Designing a minibinder against a PepSY domain-containing protein

The target is a PepSY domain-containing protein from Bacteria, and the binder is a 67-residue minibinder.

Target sequence: MLTRLATAAGLLALSTGLALAQAPAATGTTPPASQASSDMKEWQVAKTAKVGLAQALATAESQGDKGRAIDADFEKADGKNPAHYSIKVVYPDGKLVEYGINADTGEVYKNENQPIERYFTRLKTADFQNAKTSLKDALAIAEQKAGGGKAYEAEVERDGNSVQYEISVALNDRSQEVKVGPDGKVVGD

Starting binder sequence: SRRAFYRRLYGLLARAYARLSYKLRRMRERRREEAGRSGERVAKRYNRVLPKARMVRRFMEFIRRLL

Co-folded model of the target and the binder:
């Protein structure tokens, strides 16, 4: 119920109605903290993470020699995993490794070689050499473009012989995606 | 042996498929929850992952017939 209302309220909130988003809370419908956490969308949970995406990316890239992160997803906790970043790193020899990084402690609690997916992954570490803007700097650019939100997911795309970055930023009322080019320019329509 | 190799390969493909399918499911759920331009951007990410999952599934089906 609240998920459907939240989706509709998200659209209406852009028009005038931050009060519409507040009306359910003002009526005393406040879920318990533990249930609110389990019912939260991933971008909402990502805002509560103690470890930011930039730090998690640095940790993932430090796990081996000359690895470059190409994809980072935030996943909220479930029965088997803490809230975490799932980060894929490509190496110069084409090896692809996915690291699970606890979003509150920064611990790399999982790493998994991806011997199949590497053959469907066209990005190479060399592609990053032609980008003047790092993924770390692209996160900051995306956060600023979104009005100060918190980057929580990123995907690196091949752009000619270079890369560009597609970054998800968690705001108070929505998740916003920002594309940043290899020169640091926000790519619009 | 060849059969043992195909079993190991099938297992690796199945694990990769399961992981890709999980990511696609998460993106579908987010798309339903996201409205407007944000939802469209999630759909674009979904469409980048989908071909990988489809190719892995096709390869799994091919290897299964060799078992």
């Amino acid at each position: 119920m609240l998920t459907r209302l939240a989706t509709a309220a998200g659209l209406l909130a852009l028009s005038t109605g931050l009060a519409l988003a507040q009306a359910p809370a003002a009526t005393g419908t406040t879920p318990p903290a533990s249930q609110a956490s389990s019912d939260m969308k991933e971008w909402q949970v990502a805002k509560t993470a103690k470890v930011g995406l930039a730090q998690a990316l640095a940790t993932a890239e430090s796990q081996g020699d000359k690895g470059r992160a190409i994809d980072a997803d935030f996943e909220k906790a479930d029965g088997k995993n803490p809230a975490h970043y799932s980060i894929k790193v490509v190496y110069p020899d084409g090896k692809l490794v996915e690291y699970g990084i606890n979003a509150d402690t920064g611990e790399v609690y999982k790493n998994e070689n991806q011997p199949i997916e590497r053959y469907f992954t066209r990005l190479k570490t060399a592609d990053f050499q032609n980008a003047k803007t790092s993924l770390k700097d692209a996160l900051a650019i995306a956060e600023q473009k979104a009005g100060g939100g918190k980057a929580y997911e990123a995907e690196v795309e091949r752009d000619g012989n270079s890369v560009q970055y597609e970054i998800s930023v968690a705001l108070n009322d929505r998740s916003q995606e920002v594309k940043v080019g290899p020169d640091g320019k926000v790519v619009g329509d | 042996s060849r059969r043992a190799f195909y079993r190991r390969l099938y297992g690796l493909l199945a694990r990769a498929y399961a992981r890709l399918s999980y990511k696609l499911r998460r993106m579908r759920e987010r798309r339903r929850e996201e409205a407007g331009r944000s939802g469209e951007r999630v759909a674009k990410r979904y469409n980048r992952v989908l071909p990988k999952a489809r190719m892995v599934r096709r390869f799994m089906e091919f290897i299964r017939r060799l078992l």

Every structure and every effect on binding described here was computed, not measured in a laboratory.

The first mutant carried Arg26Phe, in the binder's first helix. If this replacement were made, binding to the target would probably be compromised, by a plain margin. In the parent, here the starting design, Arg26 lay against the target's Glu42 and formed a salt bridge with it. Phe26 still rested on Glu42 and also reached the target's Glu75, but the salt bridge was gone. A likely reason is that an uncharged ring cannot pair with the acidic side chains around it. The parent stayed as it was.

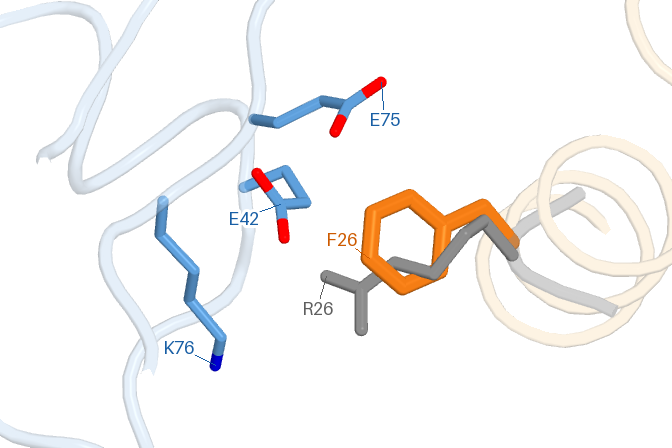
Close-up of Arg26Phe with the target's Glu42, Glu75 and Lys76; the old side chain is gray, the new one orange and the target's residues blue. These views use one predicted model apiece and draw its polar contacts as dashes; the text counts only contacts that most of the models share.

The second mutant combined Arg26Lys + Met55Phe, one replacement in each helix. Applied to this binder, the pair was predicted to yield a plainly tighter binder of the target. Lys26 kept the salt bridge to the target's Glu42, added one to Glu153, and hydrogen-bonded to the backbone of Phe74. In the second helix, Met55 had lain against the target's Phe120, and Phe55 did the same. The binder also settled into a slightly different pose, in which its Arg30 gained a salt bridge to Glu42. Lysine's positive charge suits this acidic patch, and an aromatic ring suits Phe120, but the two effects cannot be separated here. Both replacements were carried forward, so the parent now had Lys26 and Phe55.

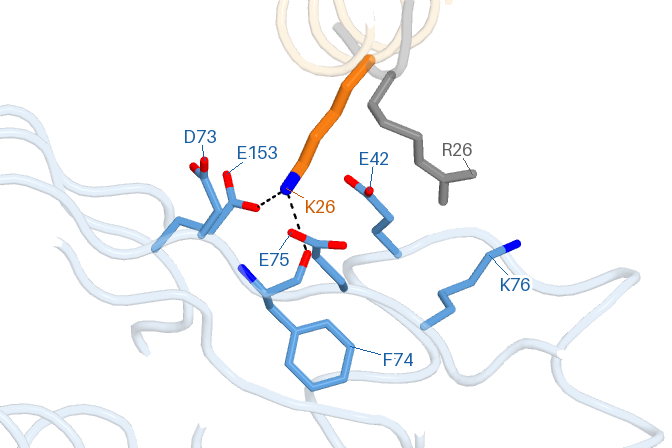
Close-up of Arg26Lys with the target's Glu42, Phe74, Glu75 and Glu153 among the residues drawn.

Next came Lys23Glu + Glu33Ala, both in the first helix. Per the model, this pair probably impaired recognition of the target severely. Lys23 had formed salt bridges with the target's Asp71 and Asp73, although the target's Lys88 sat nearby with the same charge. Glu23 paired with Lys88 instead, but now lay close to two residues of its own charge, Glu98 and Glu117. Glu33 had rested on the target's Lys41, and Ala33 hardly reached it. The reversed charge at position 23 probably hurt on so acidic a surface, though the share due to Ala33 is unknown. Neither replacement was kept.

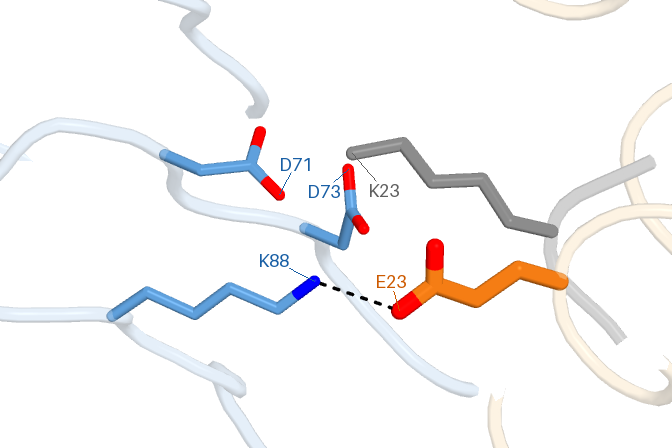
Close-up of Lys23Glu with the target's Asp71, Asp73 and Lys88.

Arg41Met + Arg48Tyr changed two positions in the second helix. When this pair was put into the binder, predicted affinity for the target fell sharply. In the parent, Arg41 lay against the target's Glu166 and Glu177 and hydrogen-bonded to the backbone of Val187, with Lys179 uncomfortably near. Arg48 formed salt bridges with Glu155 and Glu157. The model could not place the mutant reliably, so there are no new contacts to compare. Losing two positive charges opposite several glutamates is a plausible cause, but the drop cannot be divided between the positions. The parent was unchanged.

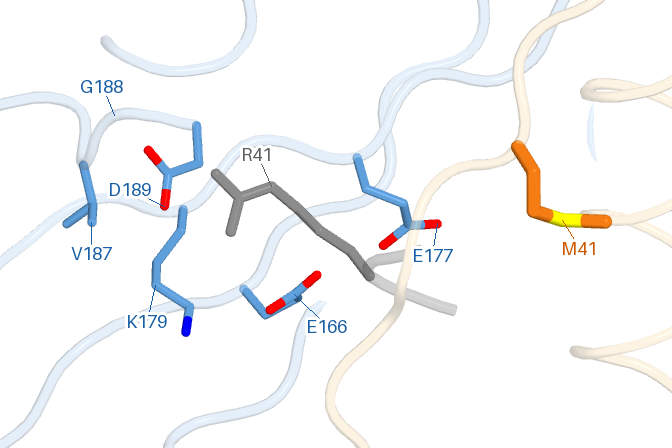
Close-up of Arg41Met, laid onto the parent's pose, with the target's Glu166, Glu177, Lys179 and Val187 among the residues drawn.

Lys26Met returned to position 26 as a single replacement. One would expect this mutant, compared with the parent, to bind the target much more weakly. Lys26 had held salt bridges to the target's Glu42 and Glu153 and a hydrogen bond to the backbone of Phe74. Met26 kept only its contact with Glu42. Elsewhere, the binder's Leu12 and Ala16 no longer touched the target's Ile116, and Arg30 lost its salt bridge to Glu42. Methionine is long but uncharged, so the missing charge probably accounts for much of the loss. Lys26 remained in the parent.

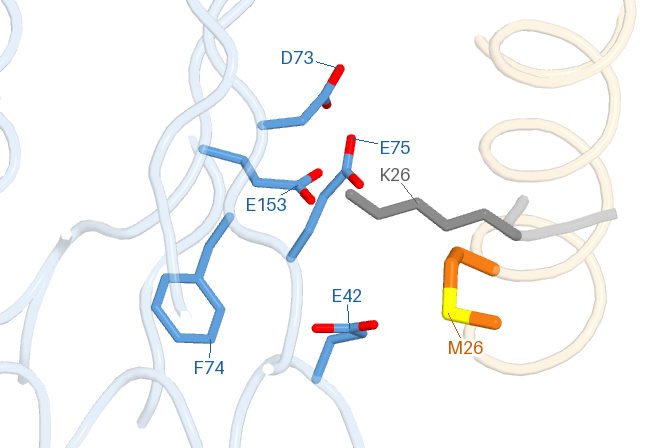
Close-up of Lys26Met with the target's Glu42, Asp73, Phe74, Glu75 and Glu153.

Arg48Lys tested the second helix with a milder replacement. If it were made, binding to the target would probably be compromised, plainly rather than drastically. Arg48 had formed salt bridges with the target's Glu155 and Glu157 and also lain against Glu157. Lys48 kept both salt bridges but lost that closer contact. The pose shifted as well, and the binder's Lys26 lost its salt bridge to Glu153. Both side chains are positive, so charge alone does not explain the result; arginine's larger head group may matter. Arg48 was retained.

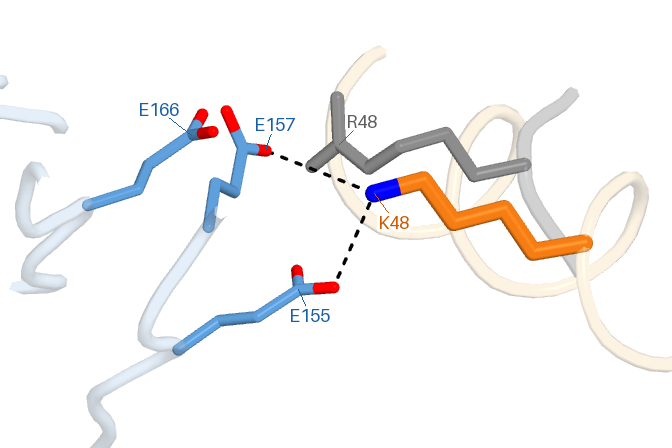
Close-up of Arg48Lys with the target's Glu155, Glu157 and Glu166.

Lys23Ser + Lys26Leu replaced two lysines of the first helix together. Applied to this binder, the pair was predicted to yield a far looser binder of the target. Lys23 had paired with the target's Asp71 and Asp73, whereas Ser23 made no lasting contact. Lys26 had paired with Glu42 and Glu153, whereas Leu26 only grazed Glu75. The binder moved, and its Arg19 lost a salt bridge to the target's Glu98. Removing two positive charges from an acidic surface fits the outcome, without showing which loss mattered more. Both lysines stayed.

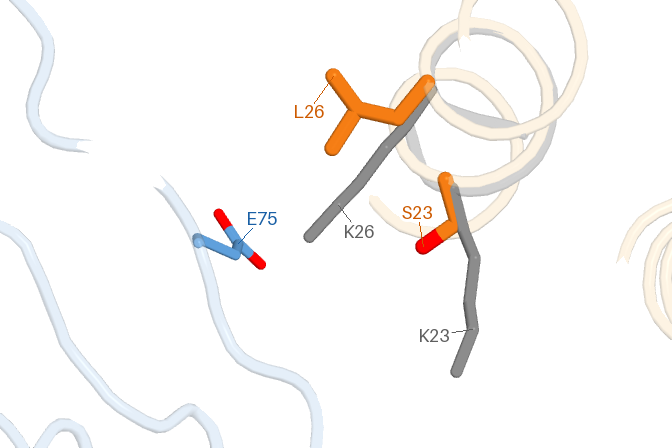
Close-up of Lys26Leu + Lys23Ser, with the old binder laid onto the new pose, beside the target's Glu75.

Ser38Gly + Phe55Met changed two positions in the second helix. Per the model, the pair probably impaired recognition of the target severely. The side chain of Ser38 had hydrogen-bonded to the backbone of the target's Glu177, and Gly38 hardly touched that residue. Met55 still lay against the target's Phe120, as Phe55 had. Glycine has no side chain with which to replace the serine's hydrogen bond, a likely part of the loss, but the cost of Met55 cannot be isolated. The parent kept Ser38 and Phe55.

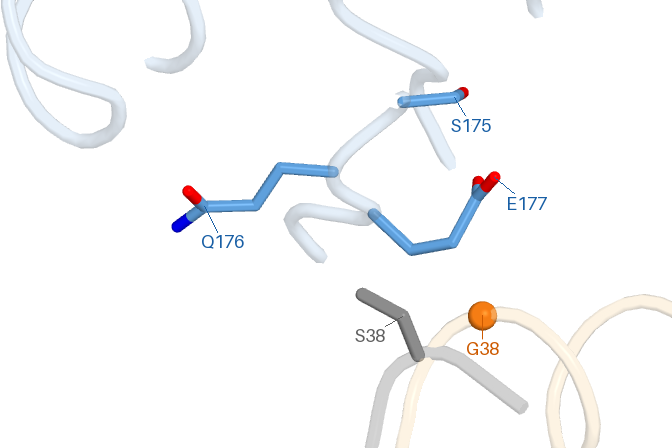
Close-up of Ser38Gly with the target's Ser175, Gln176 and Glu177.

Leu20Tyr altered a first-helix position that had made no lasting contact with the target. When this replacement was put into the binder, predicted affinity for the target rose plainly. Tyr20 lay against the target's Glu117. The pose shifted too: the binder's Arg19 gave up a salt bridge to Glu98 for one to Glu117 and touched Gln114, while Tyr22 gained a hydrogen bond to Glu75. The larger side chain probably helped by reaching a surface that leucine had left alone. Tyr20 was carried forward, joining Lys26 and Phe55 in the parent.

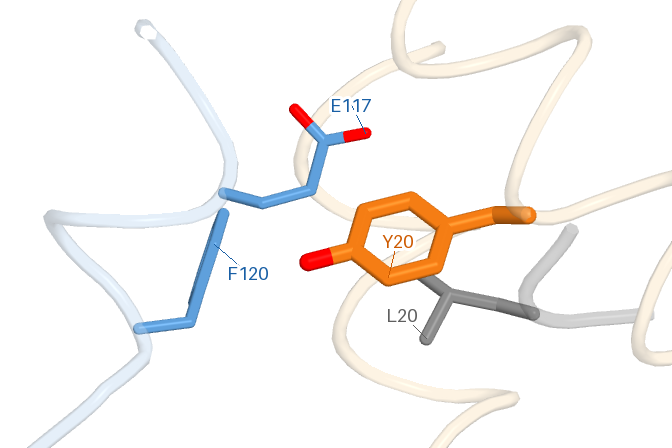
Close-up of Leu20Tyr with the target's Glu117 and Phe120.

Val42Arg sat in the second helix, where valine had no lasting contact. One would expect this mutant to bind the target about as tightly as the parent. Arg42 formed a salt bridge with the target's Glu153, and the binder's Lys26 gained one with Glu42. These contacts look favorable, yet they brought no predicted gain, and the contacts do not show why. Val42 stayed in the parent.

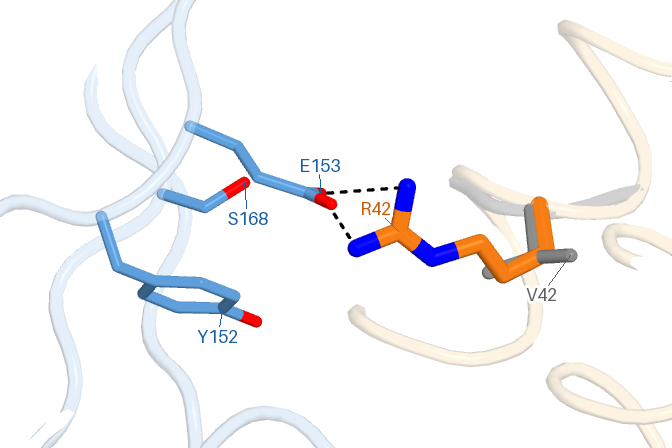
Close-up of Val42Arg with the target's Tyr152, Glu153 and Ser168.

Lys23His + Ser38Asn paired one position from each helix. If both replacements were made, binding to the target would probably be badly compromised. In the current parent, Lys23 formed a salt bridge with the target's Glu98; His23 only skimmed Asp73 and Glu75. Ser38 had scarcely met the target's Ser175, while the side chain of Asn38 hydrogen-bonded to that residue's backbone. Histidine is mostly uncharged at neutral pH, so a weakened positive charge may explain part of the loss, but Asn38 was not tested alone. The parent stood.

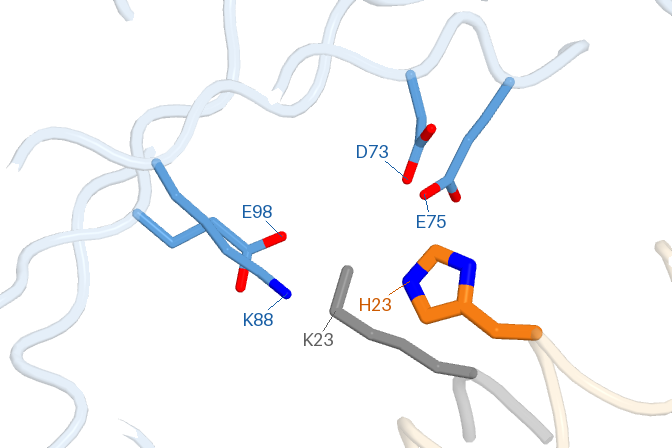
Close-up of Lys23His with the target's Asp73, Glu75, Lys88 and Glu98.

Leu13Met was a single replacement in the first helix. Applied to this binder, it was predicted to yield a far looser binder of the target. Leu13 had lain against the target's Ile116, and so did Met13. Around it the pose shifted: the binder's Arg19 exchanged its salt bridge with Glu117 for one with Glu98, and Arg30 left Glu42. Contacts were both lost and gained, and they do not account for so large a drop. Leu13 was kept.

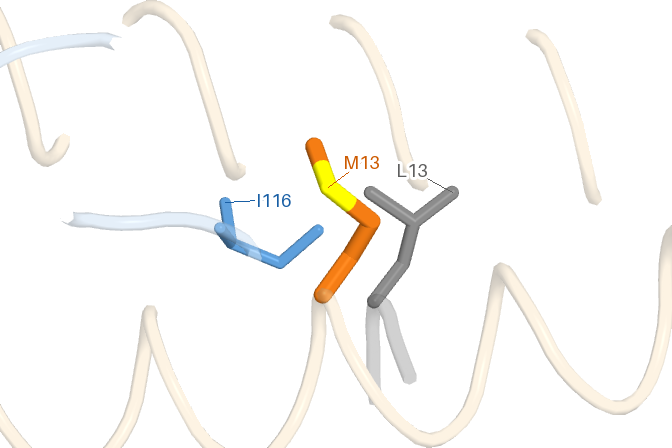
Close-up of Leu13Met with the target's Ile116.

Leu12Phe + Tyr20Val put two replacements into the first helix. Per the model, they probably impaired recognition of the target severely. Phe12 still rested on the target's Ile116, as Leu12 had, but the binder's Ala16 lost its contact there. Val20 no longer reached Glu117, where Tyr20 had lain. Valine is probably too small to replace tyrosine at that spot, though Phe12 may have done harm of its own. Neither replacement was adopted.

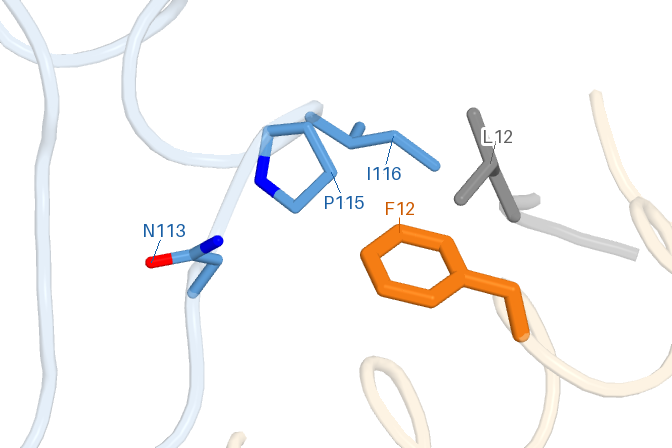
Close-up of Leu12Phe with the target's Asn113, Pro115 and Ile116.

Arg37Lys + Val42Arg changed two second-helix positions. When the pair was put into the binder, predicted affinity for the target held about steady. Arg37 had formed a salt bridge with the target's Asp189, and Lys37 merely brushed Asp189 and Glu177. Arg42 again paired with Glu153. The lost and gained salt bridges may have offset each other, but the contacts cannot settle that. The parent kept Arg37 and Val42.

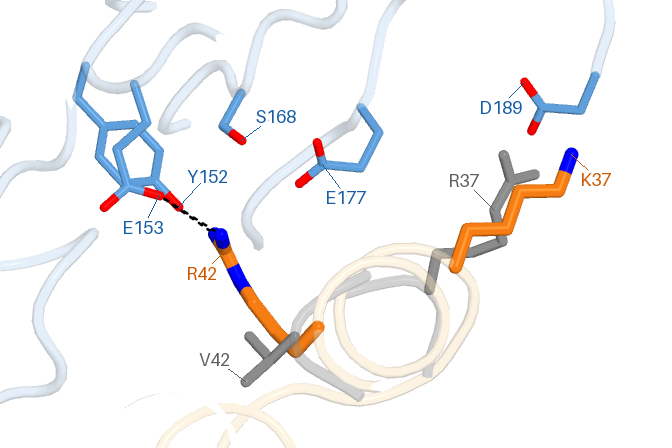
Close-up of Val42Arg + Arg37Lys with the target's Tyr152, Glu153, Ser168, Glu177 and Asp189.

Ala16Ser made a small change in the first helix. One would expect this mutant, compared with the parent, to bind the target much more weakly. Ala16 had lain against the target's Ile116, and Ser16 did too, while the binder's Arg19 gained a salt bridge to Glu98. The added polar group probably suits the greasy isoleucine poorly, though the contacts alone do not explain the size of the drop. Ala16 remained.

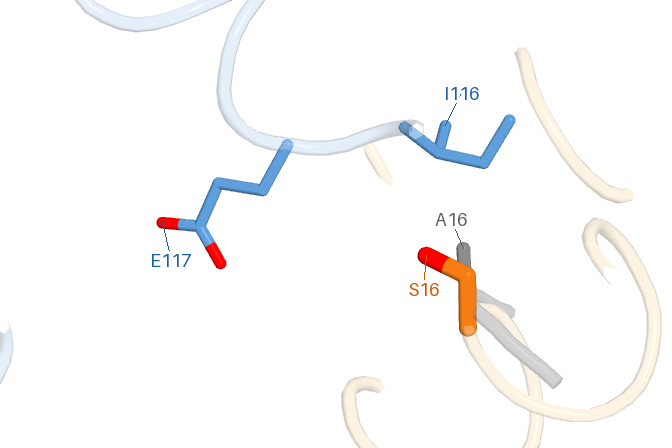
Close-up of Ala16Ser with the target's Ile116 and Glu117.

The best design overall was therefore the parent carrying Arg26Lys, Met55Phe and Leu20Tyr, predicted to bind far more tightly than the starting design.

Final binder sequence: SRRAFYRRLYGLLARAYARYSYKLRKMRERRREEAGRSGERVAKRYNRVLPKARFVRRFMEFIRRLL

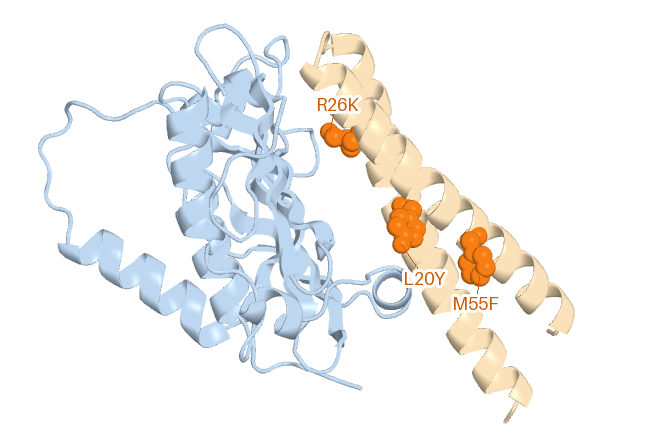
The whole final complex, with the target in pale blue, the binder in pale orange and the side chains that differ from the start as orange spheres.

The predictions favor a binder that meets this target in two ways: small or branched nonpolar side chains against Ile116, and positive charges across the acidic strands. In the first helix, Leu12, Leu13 and Ala16 all touch Ile116. Leu13 and Ala16 tolerated little, since even methionine and serine were costly in the model; Leu12 was changed only alongside Tyr20. Position 20 favors tyrosine, which reaches Glu117.

Position 26 favors lysine. Every uncharged replacement there scored poorly, although leucine was tried only with Ser23, and lysine's own predicted gain came together with Phe55. In the final model Lys26 pairs with Asp78 rather than Glu42, so its exact partner is uncertain. Lysine also looks preferable at position 23, but each alternative there came with a second change.

In the second helix, Arg48 is favored over lysine, while Arg41 was tested only together with position 48. Phenylalanine at position 55, facing Phe120, is a reasonable choice, not an isolated result. Serine at position 38 is likewise only provisionally preferred. Positions 37 and 42 appear more forgiving, and an added salt bridge at 42 brought no predicted benefit.

What the predictions advise against, then, is giving up positive charge opposite the target's acidic residues, adding negative charge there, or disturbing the close fit around Ile116. Nor does a new contact, by itself, mean that the predicted affinity will rise.